# Tuning a nanobody against a transcriptional regulator

The target is the effector binding domain protein of a transcriptional regulator from Eubacteriales.

Target sequence: MDYEIVTLPEKKAAGITARTNNHAPDMGSVIGGLWERFYARGIYASIPADRRGWVLGIYSNYESDENGDYDMTAACEVTDTAGIPEHLSLCTIPAGRYAKFVVKGDVQQALVQFWTELWSLDLKRAFRADFEEYHGIEGRDAEIHVYIGLKE

Starting nanobody, numbered sequentially along the chain: QVQLQESGGGLVQAGGSLRLSCATSTHIRSLFAVAWFRQAPGKEREFVAVLNNLFDFTDYANSVKNRFTISRDNAKNTVYLQMNSLKPEDTAVYYCAAQNPPRDNRDPDEYDNWGQGTQVTVSS

This is the structural model for those sequences.
């Protein structure tokens, strides 16, 4: 897999959070339920439109590595936190170095394949925050940018 | 650009059923969301149902919940709307739409690509 190393400023996002791990039998339903609530229960719509950036899937608060517990946040990037409803989770993506991957293809298959290949890749991962940034369709494929936090 | 084409509309008596089809020019699982909207004469376009392919869920307007079912056939690149227990109030032009980046699934202004529409008329 090809990637570019980038330095990002701190990002703020608002949404809803659940805790899971990659070995939990209910991981798929926890994450799927989070996204369903984000859209169907008006969480996305409650974020002021003039604050909204990209829709993000954020992995954070890692217990250890890809094998431990982590937080998953279904979120929208926000330009500032003013006017964000109090019941929403606020998430900070730290400034720092990231490996940026551009994932293109069938939305579900491409992400599953990406994460599977990533776990075999020898990256110096920080396990602080990683995120998926959902872009549009380019050509006939969905485009998702995945950022993997790197050690300093 | 994604192209969408609806079919399956027509005249049906109250209490009857119809199934609408939305053929897409691209693989269904590459679309973030596909939704049905409808517009009755003199009214604004309103949300009916959405299939969110990115996060794998469906959602419905309260007025059609438990009567309508949205589904997909990935092999045929087609999204369906099964409409049961039809009422005269369901009379409208039904539109299929696709959403490019994930945004508000219920807001028609947040959809990038639209079909031409298919007429459904429910007689009393």
């Amino acid at each position: 897999m090809d990637y570019e190393i980038v330095t990002l400023p701190e990002k703020k996002a608002a949404g809803i959070t659940a805790r899971t791990n990659n070995h939990a039998p209910d991981m798929g339903s926890v994450i799927g339920g989070l996204w369903e609530r984000f859209y169907a229960r008006g969480i996305y719509a409650s974020i002021p439109a003039d604050r909204r950036g990209w829709v993000l899937g954020i992995y954070s608060n890692y217990e250890s590595d890809e094998n431990g517990d982590y937080d998953m946040t279904a979120a929208c990037e926000v330009t500032d936190t003013a006017g964000i409803p109090e019941h929403l989770s606020l998430c900070t993506i730290p400034a720092g170095r990231y490996a940026k991957f551009v994932v293109k293809g069938d939305v579900q298959q491409a992400l599953v394949q990406f994460w599977t290949e990533l776990w075999s890749l020898d990256l110096k991962r920080a396990f602080r925050a990683d995120f998926e940034e959902y872009h549009g369709i380019e050509g006939r494929d969905a485009e998702i940018h995945v950022y993997i936090g790197l050690k300093e | 650009q994604v192209q969408l084409q609806e079919s399956g509309g027509g005249l049906v008596q109250a209490g009857g059923s119809l199934r609408l089809s939305c053929a897409t020019s691209t693989h269904i699982r590459s679309l973030f969301a596909v939704a049905w909207f409808r517009q009755a004469p003199g009214k604004e376009r309103e949300f009916v149902a959405v299939l969110n392919n990115l996060f794998d869920f469906t959602d419905y307007a309260n007025s059609v919940k438990n009567r309508f079912t949205i589904s997909r056939d990935n092999a045929k690149n087609t999204v369906y709307l099964q409409m049961n227990s039809l009422k005269p109030e369901d009379t409208a032009v039904y539109y299929c739409a696709a959403q490019n980046p994930p945004r508000d699934n219920r807001d028609p202004d947040e959809y990038d690509n639209w079909g031409q529409g298919t007429q459904v008329t429910v007689s009393s």

All structures and mutation effects here are computed predictions, not measurements.

## CDR contacts with the target's helices

The first design makes R29->K/F55->Y in the nanobody. R29, in CDR1, forms a salt bridge with target D106 and a hydrogen bond with Q108, while F55, in CDR2, rests against target W35, Y39 and Y134. The pair is predicted to be harmless. K29 loses both polar links but gains a backbone hydrogen bond to target V107. Y55 keeps W35, drops Y39 and hydrogen bonds to Y134. The gains may offset the losses. Only improvements are carried forward, so the starting sequence remains the working design.

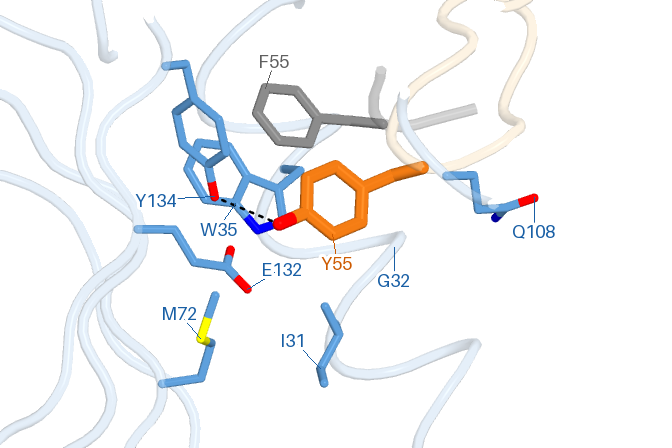
F55->Y beside target W35 and Y134, with the old side chain in gray, the new one in orange and target residues in blue. Here and below, any dashes link polar atoms that lie close in one sampled model; the description keeps to bonds found in a majority of the models.

Next comes D59->I/D104->R. D59, in CDR2, touches target A40, and D104, in CDR3, lies against target Y44. Predicted affinity is far lower, and the nanobody cannot be placed reliably. Two negative charges go and a positive one arrives, which may not suit this surface, though either mutation could be responsible.

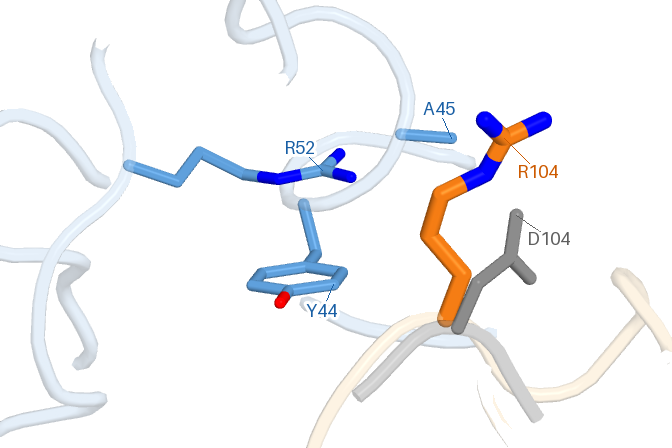
D104->R near target Y44, A45 and R52.

In N52->D/R103->G, the nanobody's N52 only grazes target Y39, and R103 leans on target Y44. Predicted affinity is about unchanged. D52 still grazes Y39, and G103 keeps faint contact with both tyrosines. Since a whole side chain can go, the arginine probably contributes little.

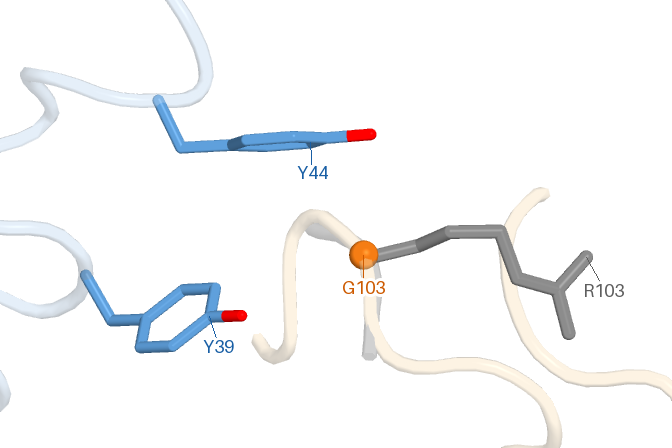
R103->G beside target Y39 and Y44.

F57->W/N100->L changes two loops. F57, in CDR2, covers target E36 and Y39. N100, in CDR3, touches target G136 and I137 and hydrogen bonds to the I137 backbone. This is predicted to be very harmful, and no dependable complex emerges. Tryptophan may fit the helix poorly, and leucine's side chain cannot hydrogen bond.

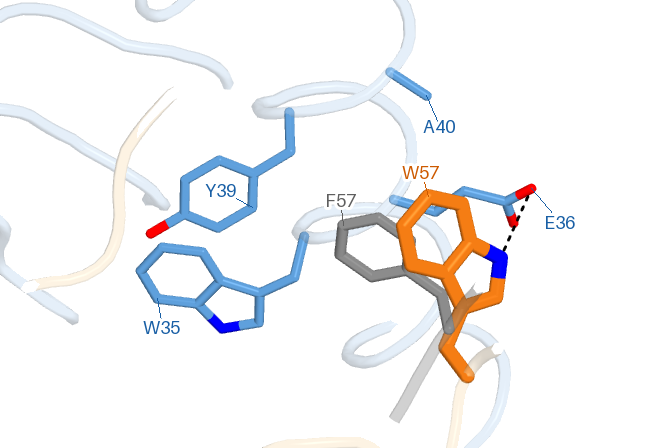
F57->W against target W35, E36, Y39 and A40.

F55->Q/F57->S replaces both CDR2 phenylalanines, which together cover target W35, E36, Y39 and Y134. Predicted affinity falls sharply, leaving the binding position uncertain. The largely aromatic patch probably needs broad nonpolar partners, which glutamine and serine cannot supply.

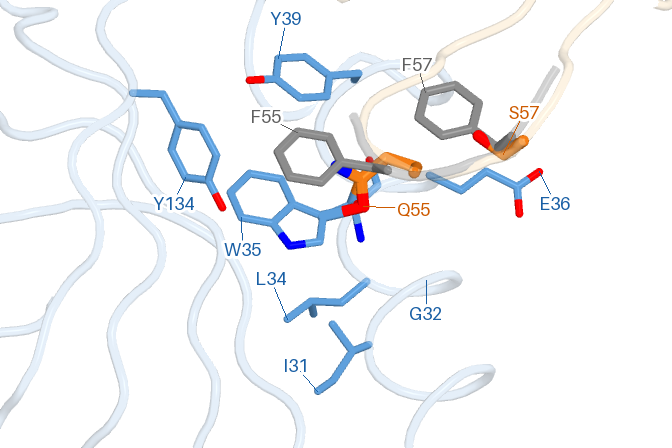
F55->Q/F57->S facing target W35, E36, Y39 and Y134.

## CDR3 and its neighboring loops

R103->L/P108->R stays within CDR3. R103 sits against target Y44, while the nanobody's P108 has no consistent partner. The pair is predicted to be helpful and becomes the working design. L103 only skims target Y39 and Y44, and R108 finds no regular contact. Elsewhere, nanobody P101 reaches target H135, and F32 gains target V107 and A142. Those F32 contacts also appear in both neutral designs, so the contacts do not clearly explain the gain.

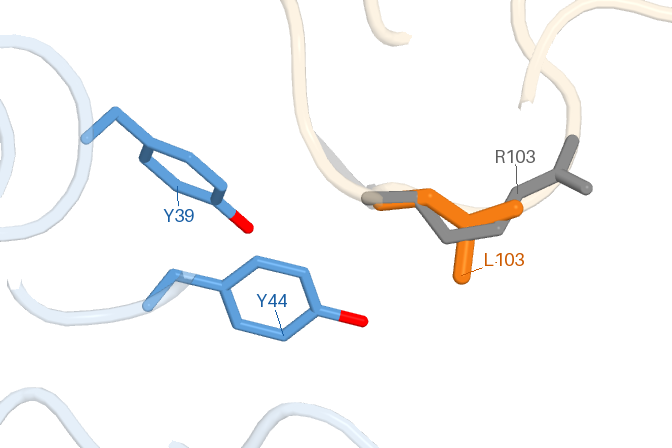
R103->L beside target Y39 and Y44.

Then comes R29->L/P101->L. R29 holds its salt bridge to target D106, its hydrogen bond to Q108 and a backbone bond to V107. P101 touches target W54 and H135. Predicted affinity is higher, and both leucines join the working design. L29 retains the backbone bond and D106 contact, so the salt bridge seems dispensable. L101 lies over target H135 and G136, and neighboring P102 gains a backbone hydrogen bond to target Y39. Removing a proline may let CDR3 settle better, although either leucine could supply the benefit.

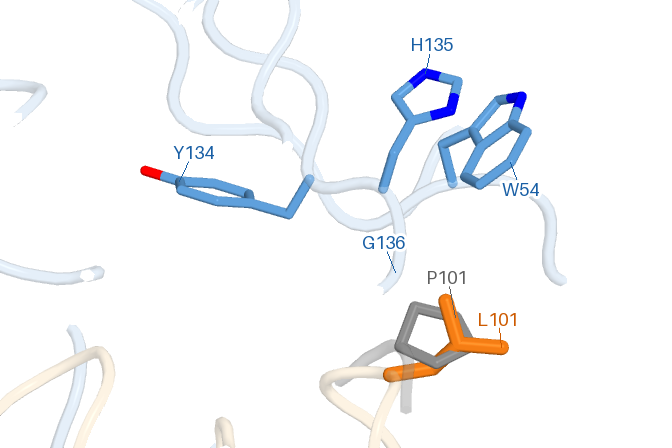
P101->L among target W54, Y134, H135 and G136.

With D56->N/Q99->T, CDR2's D56 has only slight contact with target Q108, and CDR3's Q99 has no stable partner. The result is predicted to be harmful. N56 stays near Q108 and T99 brushes target I137, but L101 loses target H135 and G136. A shift in CDR3 may be the cost.

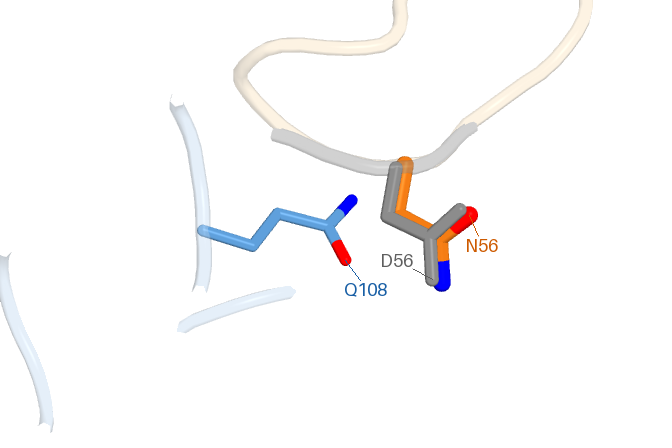
D56->N next to target Q108.

L103->F/N105->Y adds two aromatics to CDR3, where L103 skims target Y39 and Y44 and N105 rests on Y39. Predicted affinity drops. The rings reach no new partners, while the nanobody loses a hydrogen bond from N53 to target Q108 and a salt bridge from E110 to target R52. The added bulk may nudge the nanobody out of position.

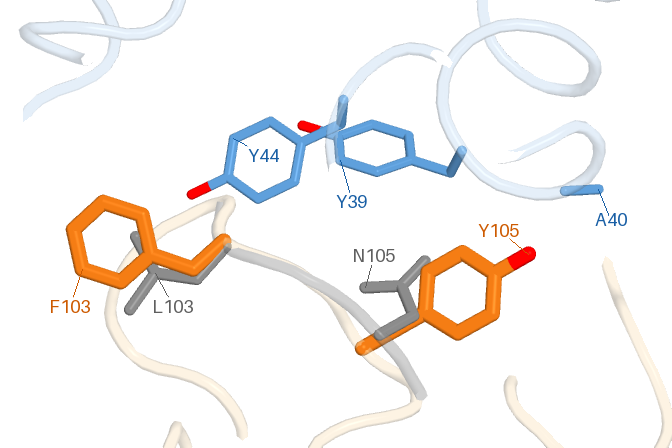
N105->Y/L103->F near target Y39, A40 and Y44.

F57->L/D104->G alters the residue covering target E36 and Y39 and the one against target Y44. The change is predicted to be severely harmful, with no trustworthy placement. Leucine lacks phenylalanine's flat face, and glycine removes a charged side chain while loosening the loop. Both positions have featured in earlier large losses, so either could matter.

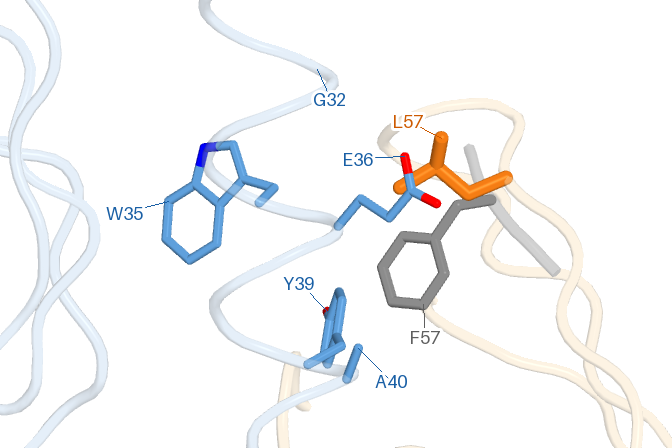
F57->L opposite target W35, E36, Y39 and A40.

## CDR1 and CDR3 along the target's strand and loops

In L31->T/L101->P, CDR1's L31 lightly touches target I137, and L101 covers target H135 and G136. Predicted affinity is lower. T31 has no lasting contact, and the restored proline returns to target W54 and H135. This fits a preference for leucine at 101, though losing nonpolar surface at 31 could also explain it.

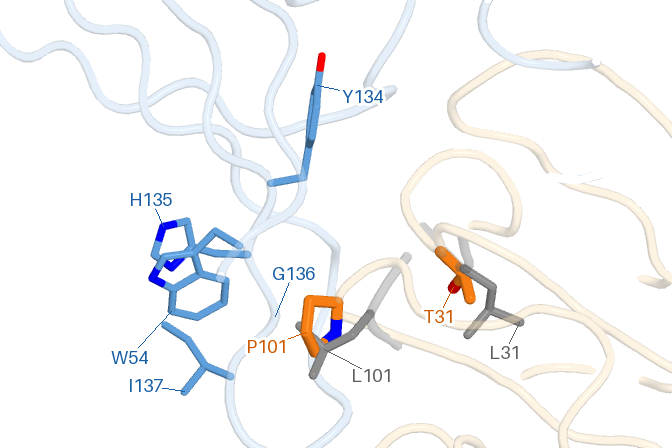
L101->P/L31->T near target W54, H135, G136 and I137.

L31->F/N105->T changes that same light contact with target I137, along with the residue resting on target Y39. These mutations are predicted to be helpful, and the working design takes both. Each keeps its old partner, but the surroundings shift. Nanobody F32 reaches target Y39, N100 forms a backbone hydrogen bond with target I137, and S30 moves its hydrogen bond from the target R140 backbone to that of G139. L29 loses its D106 contact and backbone bond to V107 on the target. The loops may seat better overall, but neither mutation can take sole credit.

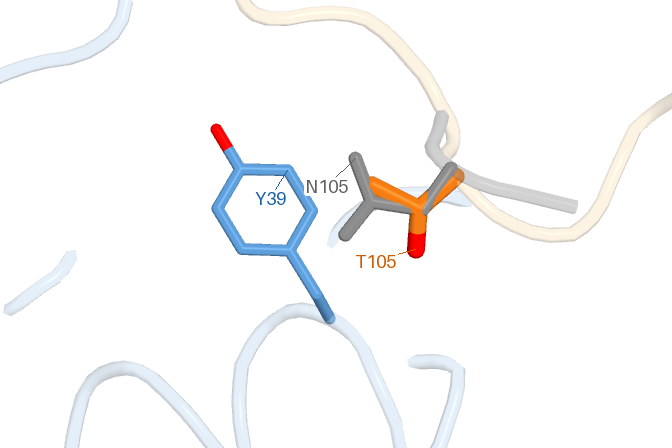
N105->T against target Y39.

S30->L/D104->I puts nonpolar side chains in place of S30, bonded to the target G139 backbone, and D104, against target Y44. Predicted affinity is much lower, and the complex is no longer modelled with confidence. Leucine cannot replace serine's hydroxyl. Arginine, glycine and isoleucine at 104 have now all accompanied large losses, suggesting that aspartate's charge or shape matters.

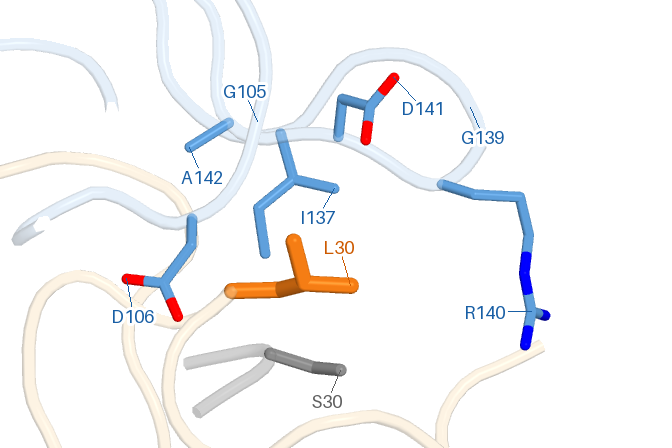
S30->L beside target G139, R140 and D141.

## The edges of the interface

D56->N/L103->R involves two faint contacts, D56 with target Q108 and L103 with target Y39 and Y44. It is predicted to be harmful. Both contacts stay faint, while nanobody H27 loses target R140 and the E110 salt bridge to target R52 disappears. D56->N has now appeared in two weaker predictions, though restoring R103 could also undo an earlier gain.

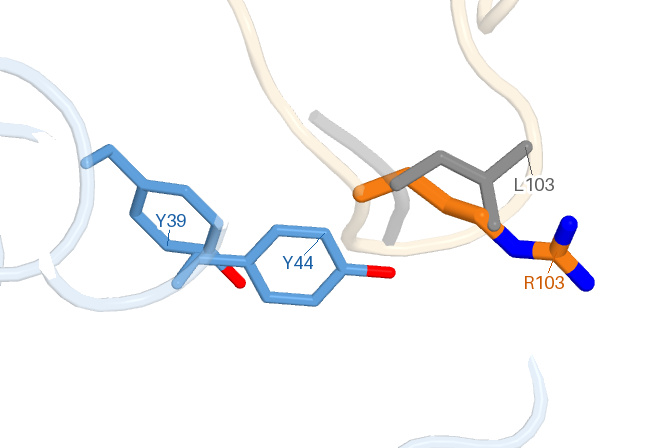
L103->R beside target Y39 and Y44.

For L29->E/D59->L, the old residues touch target V107 and A40, respectively. Predicted affinity plunges. E29 brings its negative charge close to target D106, making repulsion a likely cause. L59 still touches A40, but both nonpolar replacements for D59 have come with large losses, so it may share the blame.

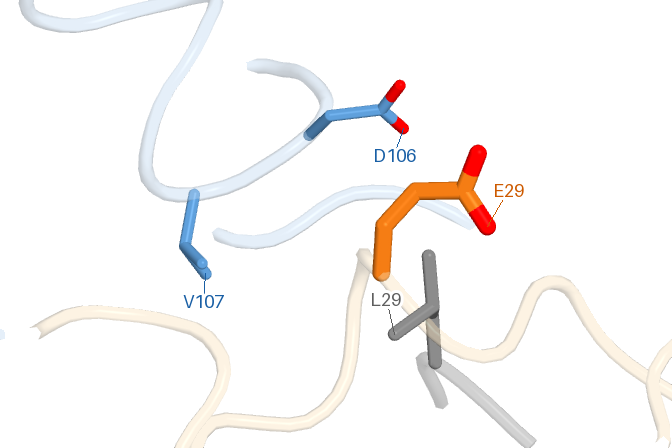
L29->E next to target D106 and V107.

L29->R/N53->T changes L29, against target V107, and CDR2's N53, which brushes target V107 and Q108. Here predicted affinity is lower. R29 rebuilds the salt bridge to target D106, T53 keeps only slight contact with Q108, and E110 loses target R52. The restored bridge may be worth less than leucine's nonpolar contact, though threonine could also be costly.

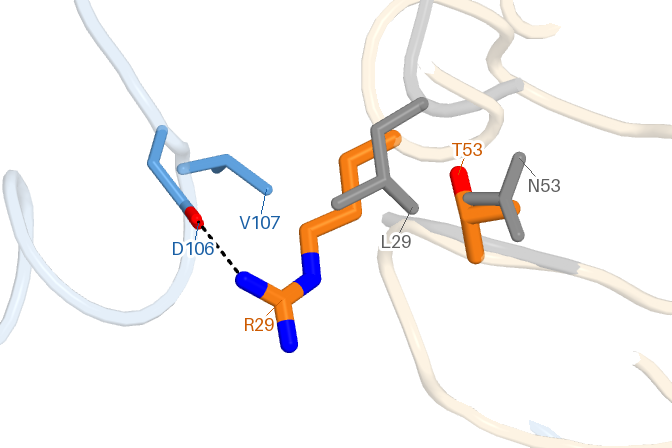
L29->R/N53->T near target D106 and V107.

P102->L/R106->Y returns to CDR3, where P102 nestles against target V55 and Y134 and R106 grazes target A40. This is predicted to be strongly harmful. L102 keeps both partners and Y106 lies against target Y39 and A40, while D59 loses A40. The contacts hardly explain so large a drop, but proline's rigidity may help shape the loop.

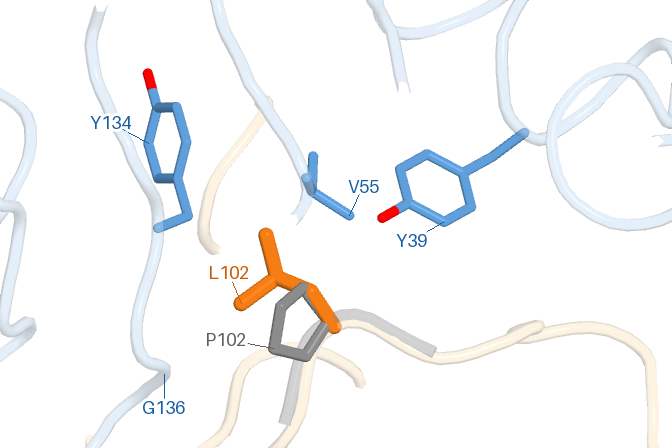
P102->L among target Y39, V55 and Y134.

## What this target wants

The best design carries R29->L/L31->F/P101->L/R103->L/N105->T/P108->R, and its predicted affinity is far higher than at the start.

Final sequence: QVQLQESGGGLVQAGGSLRLSCATSTHILSFFAVAWFRQAPGKEREFVAVLNNLFDFTDYANSVKNRFTISRDNAKNTVYLQMNSLKPEDTAVYYCAAQNLPLDTRDRDEYDNWGQGTQVTVSS

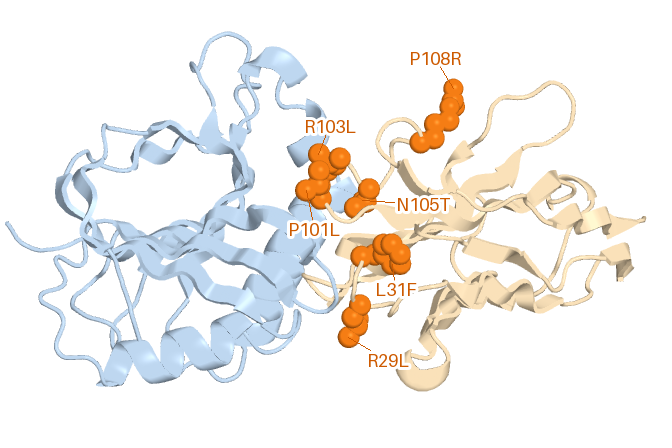
The whole final complex, with the target in pale blue, the nanobody in pale orange and side chains that differ from the start as orange spheres.

Because mutations came in pairs, single-position preferences are inferences. The predictions favor an aromatic CDR2 core, with F55 and F57 covering target W35, E36, Y39 and Y134, and L54 against target V107 and Y134. Tyrosine appears tolerable at 55, but every replacement of F57 accompanies a large predicted loss.

In CDR3, they favor keeping N100 by the target I137 backbone, a rigid P102 against target V55 and Y134, and D104 against target Y44. Leucine at 101 and 103 and a compact threonine at 105, on target Y39, also fare well, and E110 pairs with target R52. In CDR1, they favor a nonpolar residue at 29 against target V107, a small hydrogen bond donor at 30 near target G139, and a large nonpolar residue at 31.

They disfavor a negative charge beside target D106, polar replacements for the CDR2 phenylalanines, extra aromatic bulk at nanobody positions 103, 105 and 106, and removal of the nanobody's aspartates at 56, 59 and 104.